# Designing a minibinder for the edge of a ubiquitin-like domain

The edge of a β-sheet poses a chemical problem. Its backbone offers hydrogen bonds to almost any strand, so a specific partner must also suit the greasy, polar and charged side chains around it. Here an 82-residue minibinder faces such a site on a ubiquitin-like domain-containing protein from Digenea.

Target: MVSMVLREVYLVVRRKKTTIHLNAKESTTVGEVKQMIEGILKVPPADQLLLKHQTEMKNEKTLASYNLNAQTARAHMPATLGLCLRDKGEF

Starting binder: MKTPKEILKEAYEKLKEGKENVYIVFRTKDGELIIVMIRPGEAAYKFLEEAAKKLEKEGDPDTPFEPIHFKLFGAKSVIPEN

A model of the two together, with the target as the first chain:
Amino acid sequence: MVSMVLREVYLVVRRKKTTIHLNAKESTTVGEVKQMIEGILKVPPADQLLLKHQTEMKNEKTLASYNLNAQTARAHMPATLGLCLRDKGEF
Amino acid sequence: MKTPKEILKEAYEKLKEGKENVYIVFRTKDGELIIVMIRPGEAAYKFLEEAAKKLEKEGDPDTPFEPIHFKLFGAKSVIPEN
Repeated sequence: MVSMVLREVYLVVRRKKTTIHLNAKESTTVGEVKQMIEGILKVPPADQLLLKHQTEMKNEKTLASYNLNAQTARAHMPATLGLCLRDKGEF
Repeated sequence: MKTPKEILKEAYEKLKEGKENVYIVFRTKDGELIIVMIRPGEAAYKFLEEAAKKLEKEGDPDTPFEPIHFKLFGAKSVIPEN
């Protein structure tokens, strides 16, 4: 049995001394996550690099395509992503 | 001056309206900035409860009201760096 509520994906995005907790959907794209972060940190998506472990996440890919879904990224056990911000042209 | 319990009650009311995301922003005793963005929906209340536990456990009680009070309702465009 599948509930629409059970498709939530819970993320912890970490950068230096900043930690952002987000909820999203399995169908949310990486680019959309960067837009959520833009609303919080005021950094354009083009200046953001999101990492699952050491793997760069691509904007057009969904969270589900990186095995981030309601079973792997739960509210009490969220998935952690790294965030790098472009500074003077470099990440 | 609002207590953490009063702030969370207002957050519940805002999420119940379902029109916008709720943000809970606080600084830990170690100086980390914690931002919780909660999208409306049935799962939102459990997410808010987890954020409240984190605020109660790790939040710096000496931090001015600004981070929590200004960030709880509606989108905030700027979060100051430490």

Every structure and verdict here is a computed prediction, with no affinity measured. At each step, a script mutates the best design so far, and the variant is compared with that design.

## The paired strand and the neighbouring helix

Does L33P sacrifice binding strength?

Result: Yes, predicted strength falls. In the binder's second strand, L33 makes backbone hydrogen bonds with target K17 and T19. Proline keeps only the T19 link, and the pose shifts. Its lack of an amide hydrogen probably disrupts the pairing.

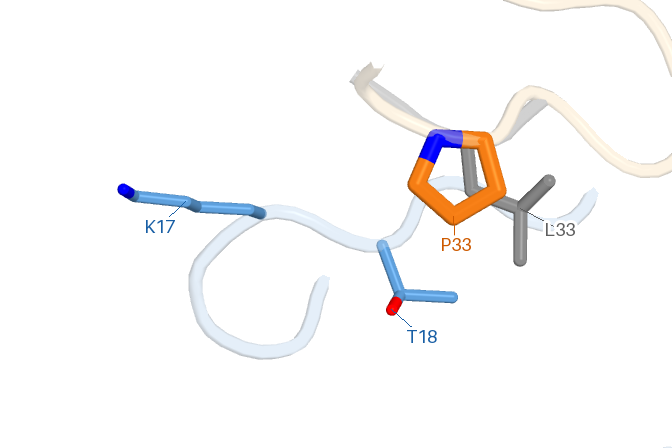
L33P near target K17 and T18, with the old side chain in gray, the new one in orange and target residues in blue. Here and below, any dashes link polar atoms that lie close in one sampled model; the text follows the consensus of the predictions, so the two can differ.

Is A43L a gain, a loss or neutral for binding?

Result: A predicted loss. In the binder's second helix, A43 rests against target E8, whereas leucine leans on target Y10. The larger side chain may keep the helix from settling close.

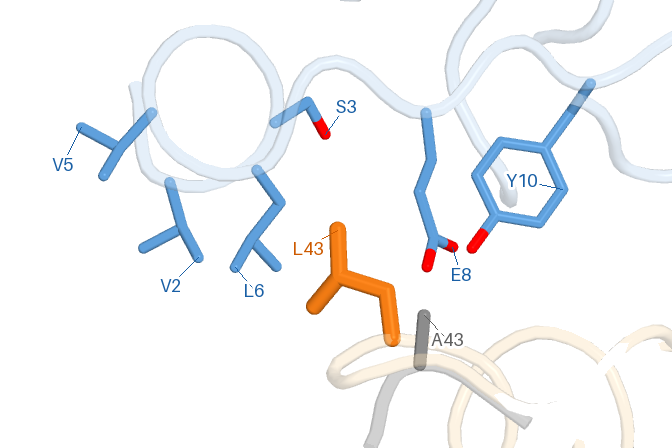
A43L with target L6, E8, Y10 and nearby residues.

Is the E32M, A43I, N82L variant worth pursuing?

Result: No, it is predicted to bind far worse. Methionine keeps the strand's contact with target K17, and the binder's last residue has no lasting contact in either form. Isoleucine gives up target E8 and only grazes Y10 and N23. Bulk at 43 is again a suspect, though it is not isolated here.

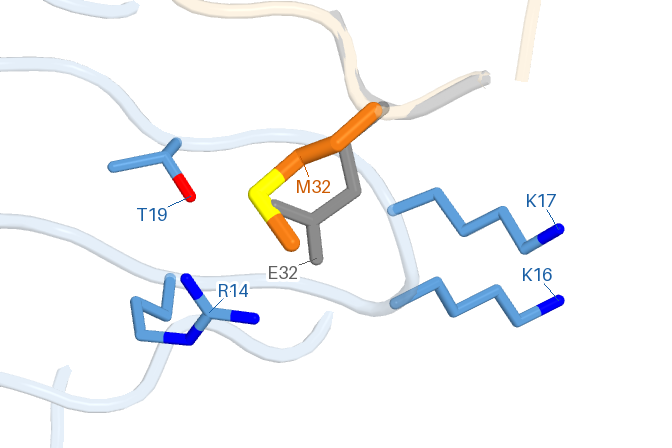
E32M with target R14, K16, K17 and T19.

How does A51I alter recognition of the target?

Result: Predicted recognition improves. Alanine in the second helix makes no lasting contact, but isoleucine reaches target H21, plausibly adding nonpolar cover to its ring. Binder E50 also gains contact with target H76, while binder I79 leaves target I40. A51I is carried forward.

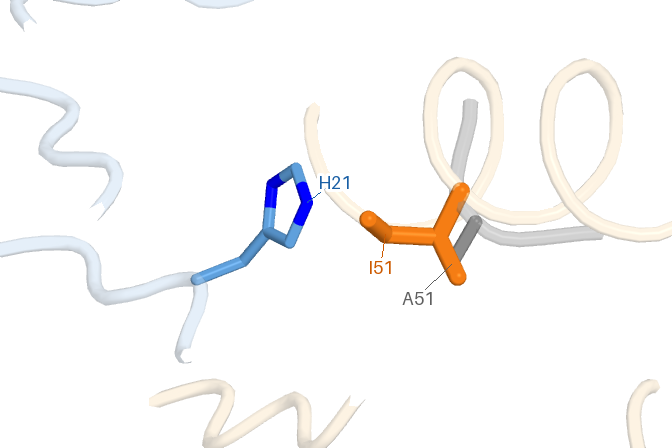
A51I beside target H21.

## Side chains along the strand

What happens to binding with I34K?

Result: It likely drops sharply. The binder's I34 lies against target T19, while lysine only brushes T19 and H21. Replacing a branched, strand-favoring residue with a flexible, charged one may suit this spot poorly.

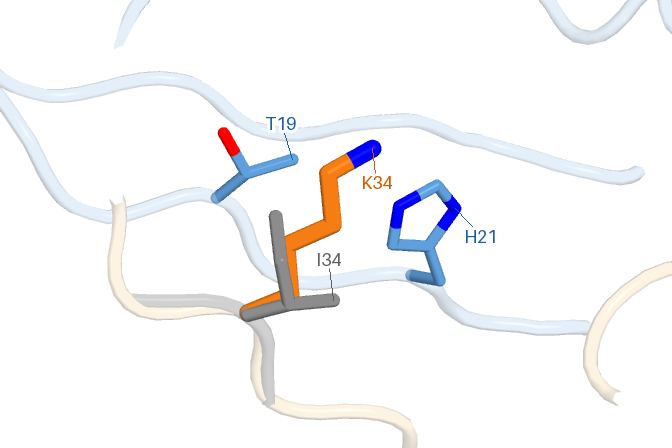
I34K with target T19 and H21.

Would E32V make the complex more or less stable?

Result: About equally stable, in the model. In the best design so far, binder E32 forms a salt bridge with target R14 and a hydrogen bond to T19. Valine trades both for contact with target K17, so those polar links appear replaceable. The design keeps E32.

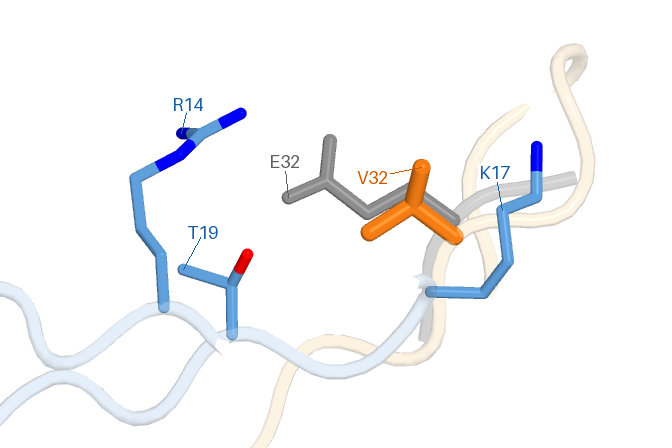
E32V with target R14, K17 and T19.

Do E32N, I35A and I51A together sacrifice binding strength?

Result: Yes, the predicted loss is large. Asparagine swaps the links to target R14 and T19 for contact with K17, and reverting position 51 removes its contact with target H21. A35 retains the strand's backbone bonds to target T19 and H21 and still touches I40, but the pose shifts. Removing two large nonpolar side chains may loosen the fit, though the blame cannot be divided.

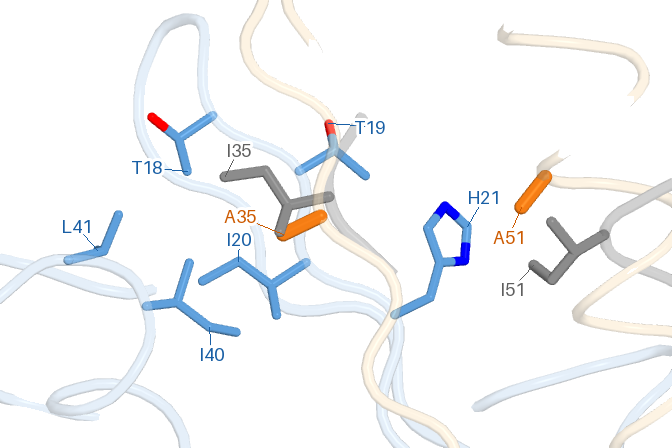
I35A and I51A with target T18, T19, I20, H21, I40 and L41.

## The helix face and its surroundings

Is the E32K, R39E, F47L variant a gain, a loss or neutral?

Result: A large predicted loss. Lysine gives up the salt bridge with target R14. In the binder's loop, glutamate loses R39's hydrogen bond to target N23. On the helix, F47 touches target Y10, H21, L22 and N23, while leucine reaches only Y10 and N23. Any of these could contribute.

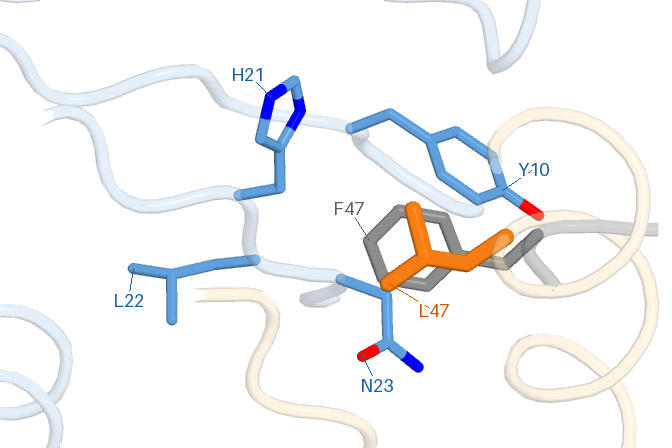
F47L with target Y10, H21, L22 and N23.

Is the E32L, V36T, E50K variant worth pursuing?

Result: No, predicted binding is far worse. The mutations affect binder E32's links to target R14 and T19, V36's packing against target H21, and E50's contacts with target A75 and H76. The model cannot place this variant reliably, so its new contacts are unknown.

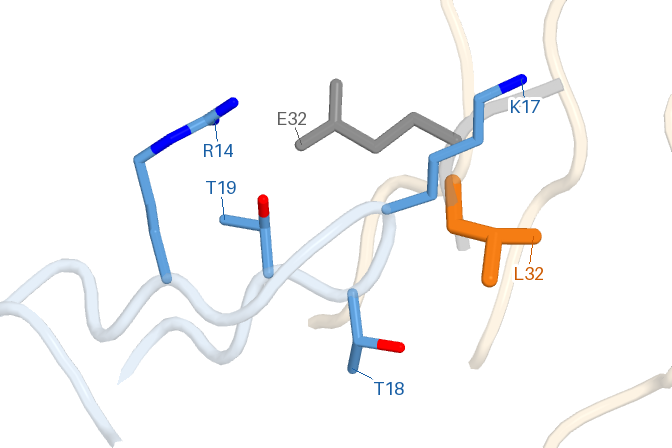
E32L, with the variant laid onto the earlier design's pose, near target R14, K17, T18 and T19.

How do L33M, I34R and E50K alter recognition?

Result: Predicted recognition worsens greatly. Yet M33 keeps its backbone bonds, R34 still touches target T19, and K50 still meets target A75 and H76. Contacts do not explain the drop. Added positive charge near target R14 and K17 is one possible cause, consistent with I34K.

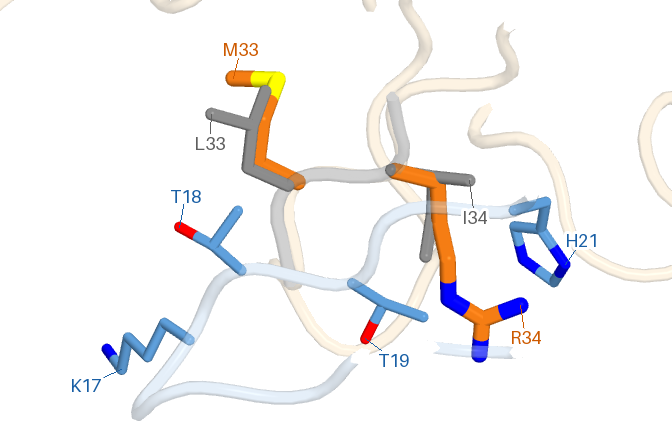
L33M and I34R with target K17, T18, T19 and H21.

## Loop, strand and helix contacts

What happens to binding when the binder carries A75I?

Result: It likely stays put. This loop alanine touches target L41, and isoleucine makes no lasting contact, suggesting that the position contributes little. The mutation is not kept.

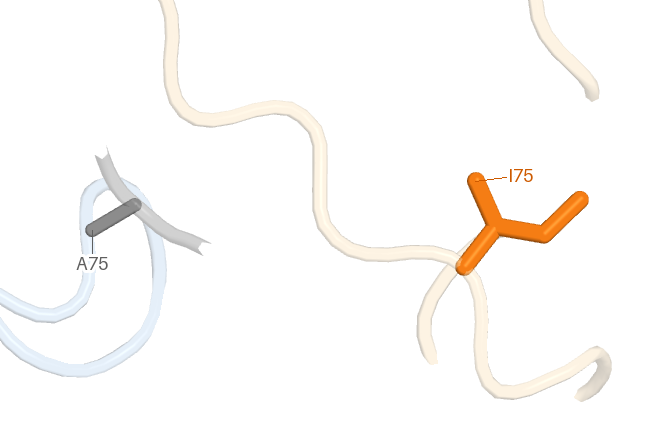
Binder A75I, with the old binder laid onto the new pose and no target residue close enough to draw.

Would F47N make the complex more or less stable?

Result: Much less stable, by prediction. Of phenylalanine's four target partners, asparagine keeps only Y10. The pose shifts, and binder I34, V36 and R39 also lose interactions. A small polar amide probably cannot replace the broad ring that seats the helix.

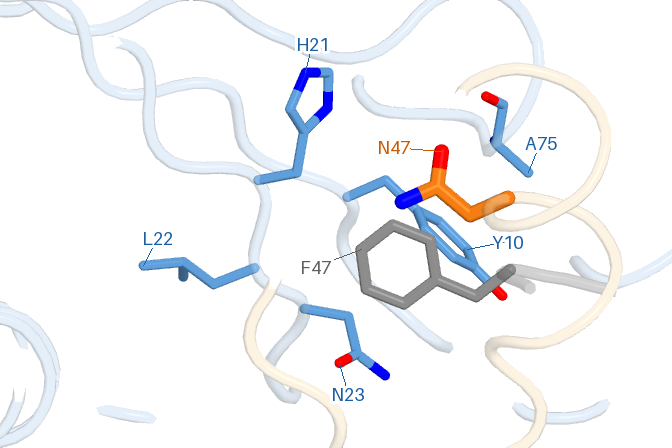
F47N with target Y10, H21, L22, N23 and A75.

Does L33F sacrifice binding strength?

Result: Yes, computed strength declines. Both backbone bonds to target K17 and T19 survive, so the contacts offer no explanation. The ring may fit the binder's own structure less well.

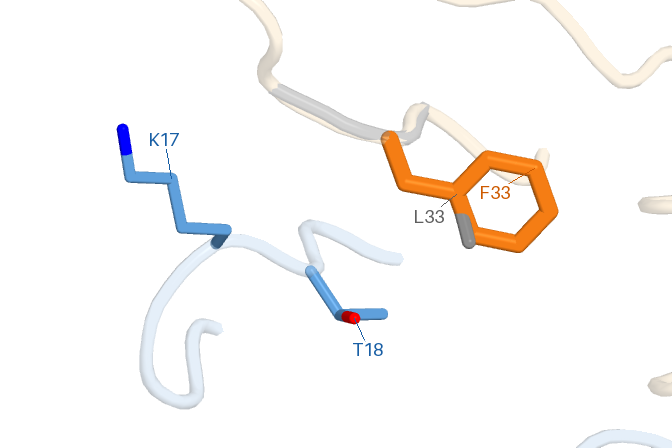
L33F near target K17 and T18.

Is the I35W, F70Y, P80Q variant a gain, a loss or neutral?

Result: A large predicted loss. W35 keeps the strand's backbone bonds and touches target I20 and I40, but binder I34 loses target T19. In the loops, tyrosine loses F70's contact with target I40, while position 80 has no lasting contact either way. Tryptophan's bulk or tyrosine's hydroxyl could disturb this nonpolar patch.

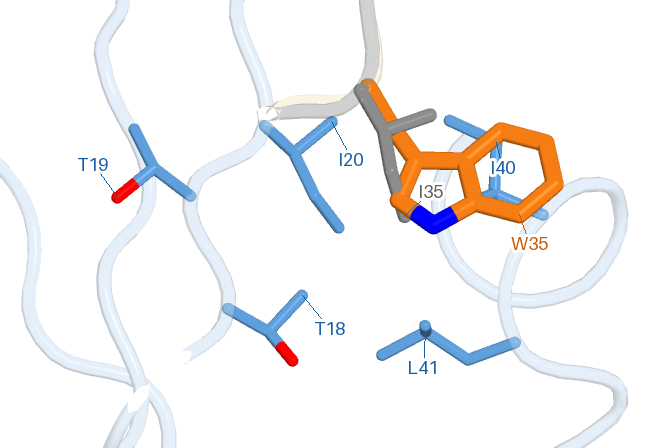
I35W with target T18, T19, I20, I40 and L41.

Is F47I worth pursuing?

Result: No, it is predicted to bind worse. Like asparagine, isoleucine keeps only target Y10, and binder E50 loses target A75 and H76. The penalty is smaller than for F47N, suggesting that nonpolar character helps but cannot replace the ring's reach.

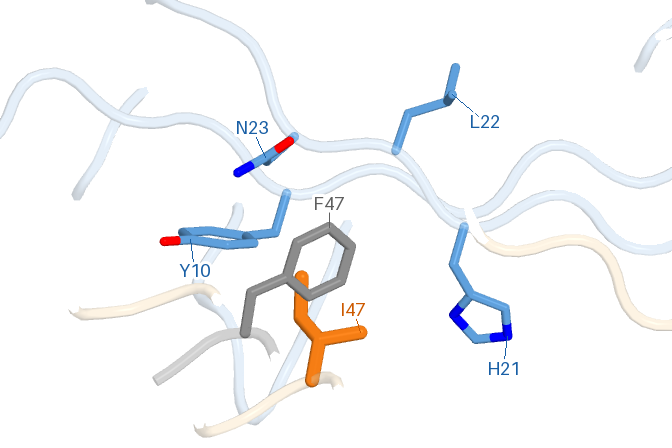
F47I with target Y10, H21, L22 and N23.

## Along the second helix and the loop before it

How does E50A alter recognition?

Result: Predicted recognition worsens. The binder's glutamate lies against target A75 and H76, whereas alanine only skims A75. Reach probably matters, although charge may too, since both variants containing the long K50 fared badly.

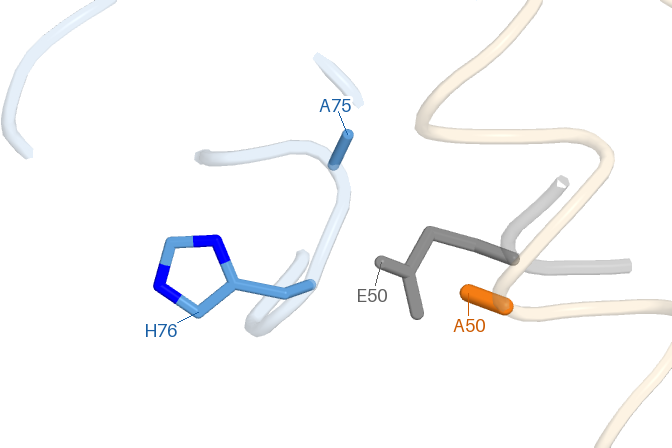
E50A with target A75 and H76.

What happens to binding with A43G?

Result: It likely goes up. Alanine's packing against target E8 gives way to a backbone hydrogen bond with target Y10. Binder D30 also gains a hydrogen bond to target K17, and binder R39 meets target M36. Removing the methyl group probably lets the helix approach more closely, which fits the losses with leucine and isoleucine. A43G is carried forward.

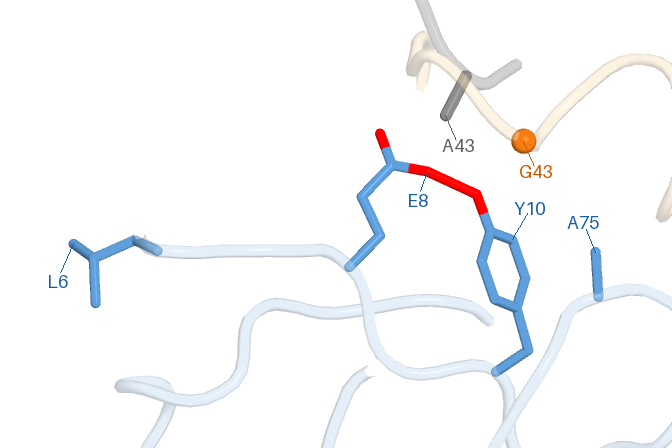
A43G with target L6, E8, Y10 and A75.

Would I34V, R39Q and E42K make the complex more or less stable?

Result: More stable, in the model. Valine only grazes target T19 and H21, so loss of that packing alone is unlikely to explain I34K. Glutamine gives up arginine's packing on target N23 and M36 but makes an additional hydrogen bond with N23. Lysine turns a faint contact with target E8 into a hydrogen bond involving the backbone, and its charge may suit that acidic neighbour. Binder F70 also settles against target I40. All three mutations are kept, with no way to credit one alone.

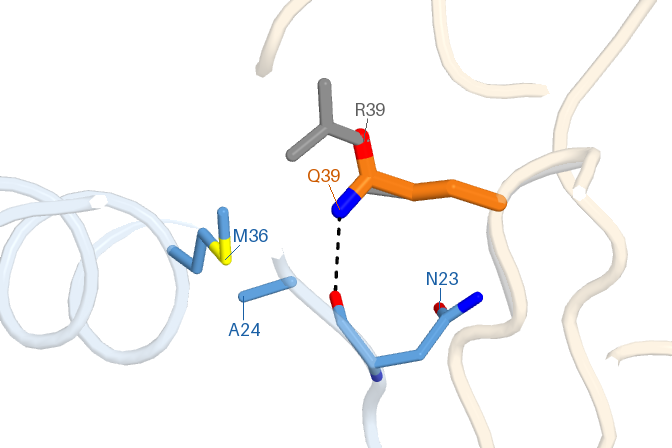
R39Q with target N23, A24 and M36.

## What this target wants

The best design overall carries I34V, R39Q, E42K, A43G and A51I. It is predicted to bind far better than the starting design, through a confidently modelled interface.

Final binder: MKTPKEILKEAYEKLKEGKENVYIVFRTKDGELVIVMIQPGKGAYKFLEEIAKKLEKEGDPDTPFEPIHFKLFGAKSVIPEN

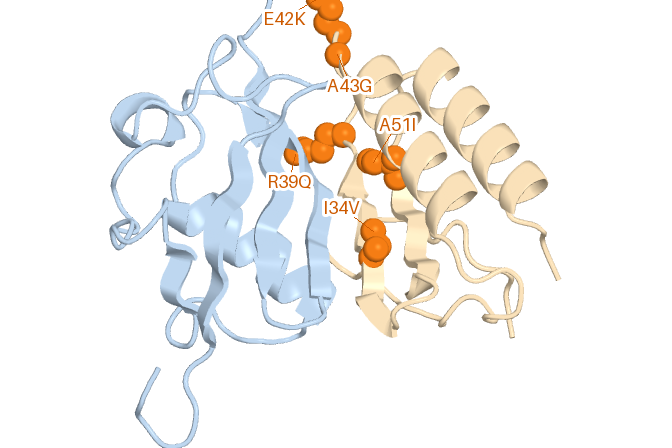
The final complex, with the target in pale blue, the binder in pale orange and side chains that differ from the start as orange spheres.

The predictions favor an intact strand pairing, with binder L33, I35 and M37 bonded to the backbone of target K17, T19 and H21. Nonpolar binder residues I35, M37 and F70 cover target I40, while V36 and I51 meet target H21. Position 34 does well with isoleucine or valine, and position 32 accepts glutamate or valine.

On the binder's helix, the predictions favor glycine at 43 for a close approach to target E8 and Y10, phenylalanine at 47 to span target Y10, H21 and L22, and glutamate at 50 to reach target H76. In the preceding loop, Q39 and K42 supply hydrogen bonds to target N23 and E8, though they were tested only together with V34.

The same predictions argue against proline or phenylalanine at binder position 33, positive charge at 34, bulk at 43, and smaller side chains at 47, 50 or 51.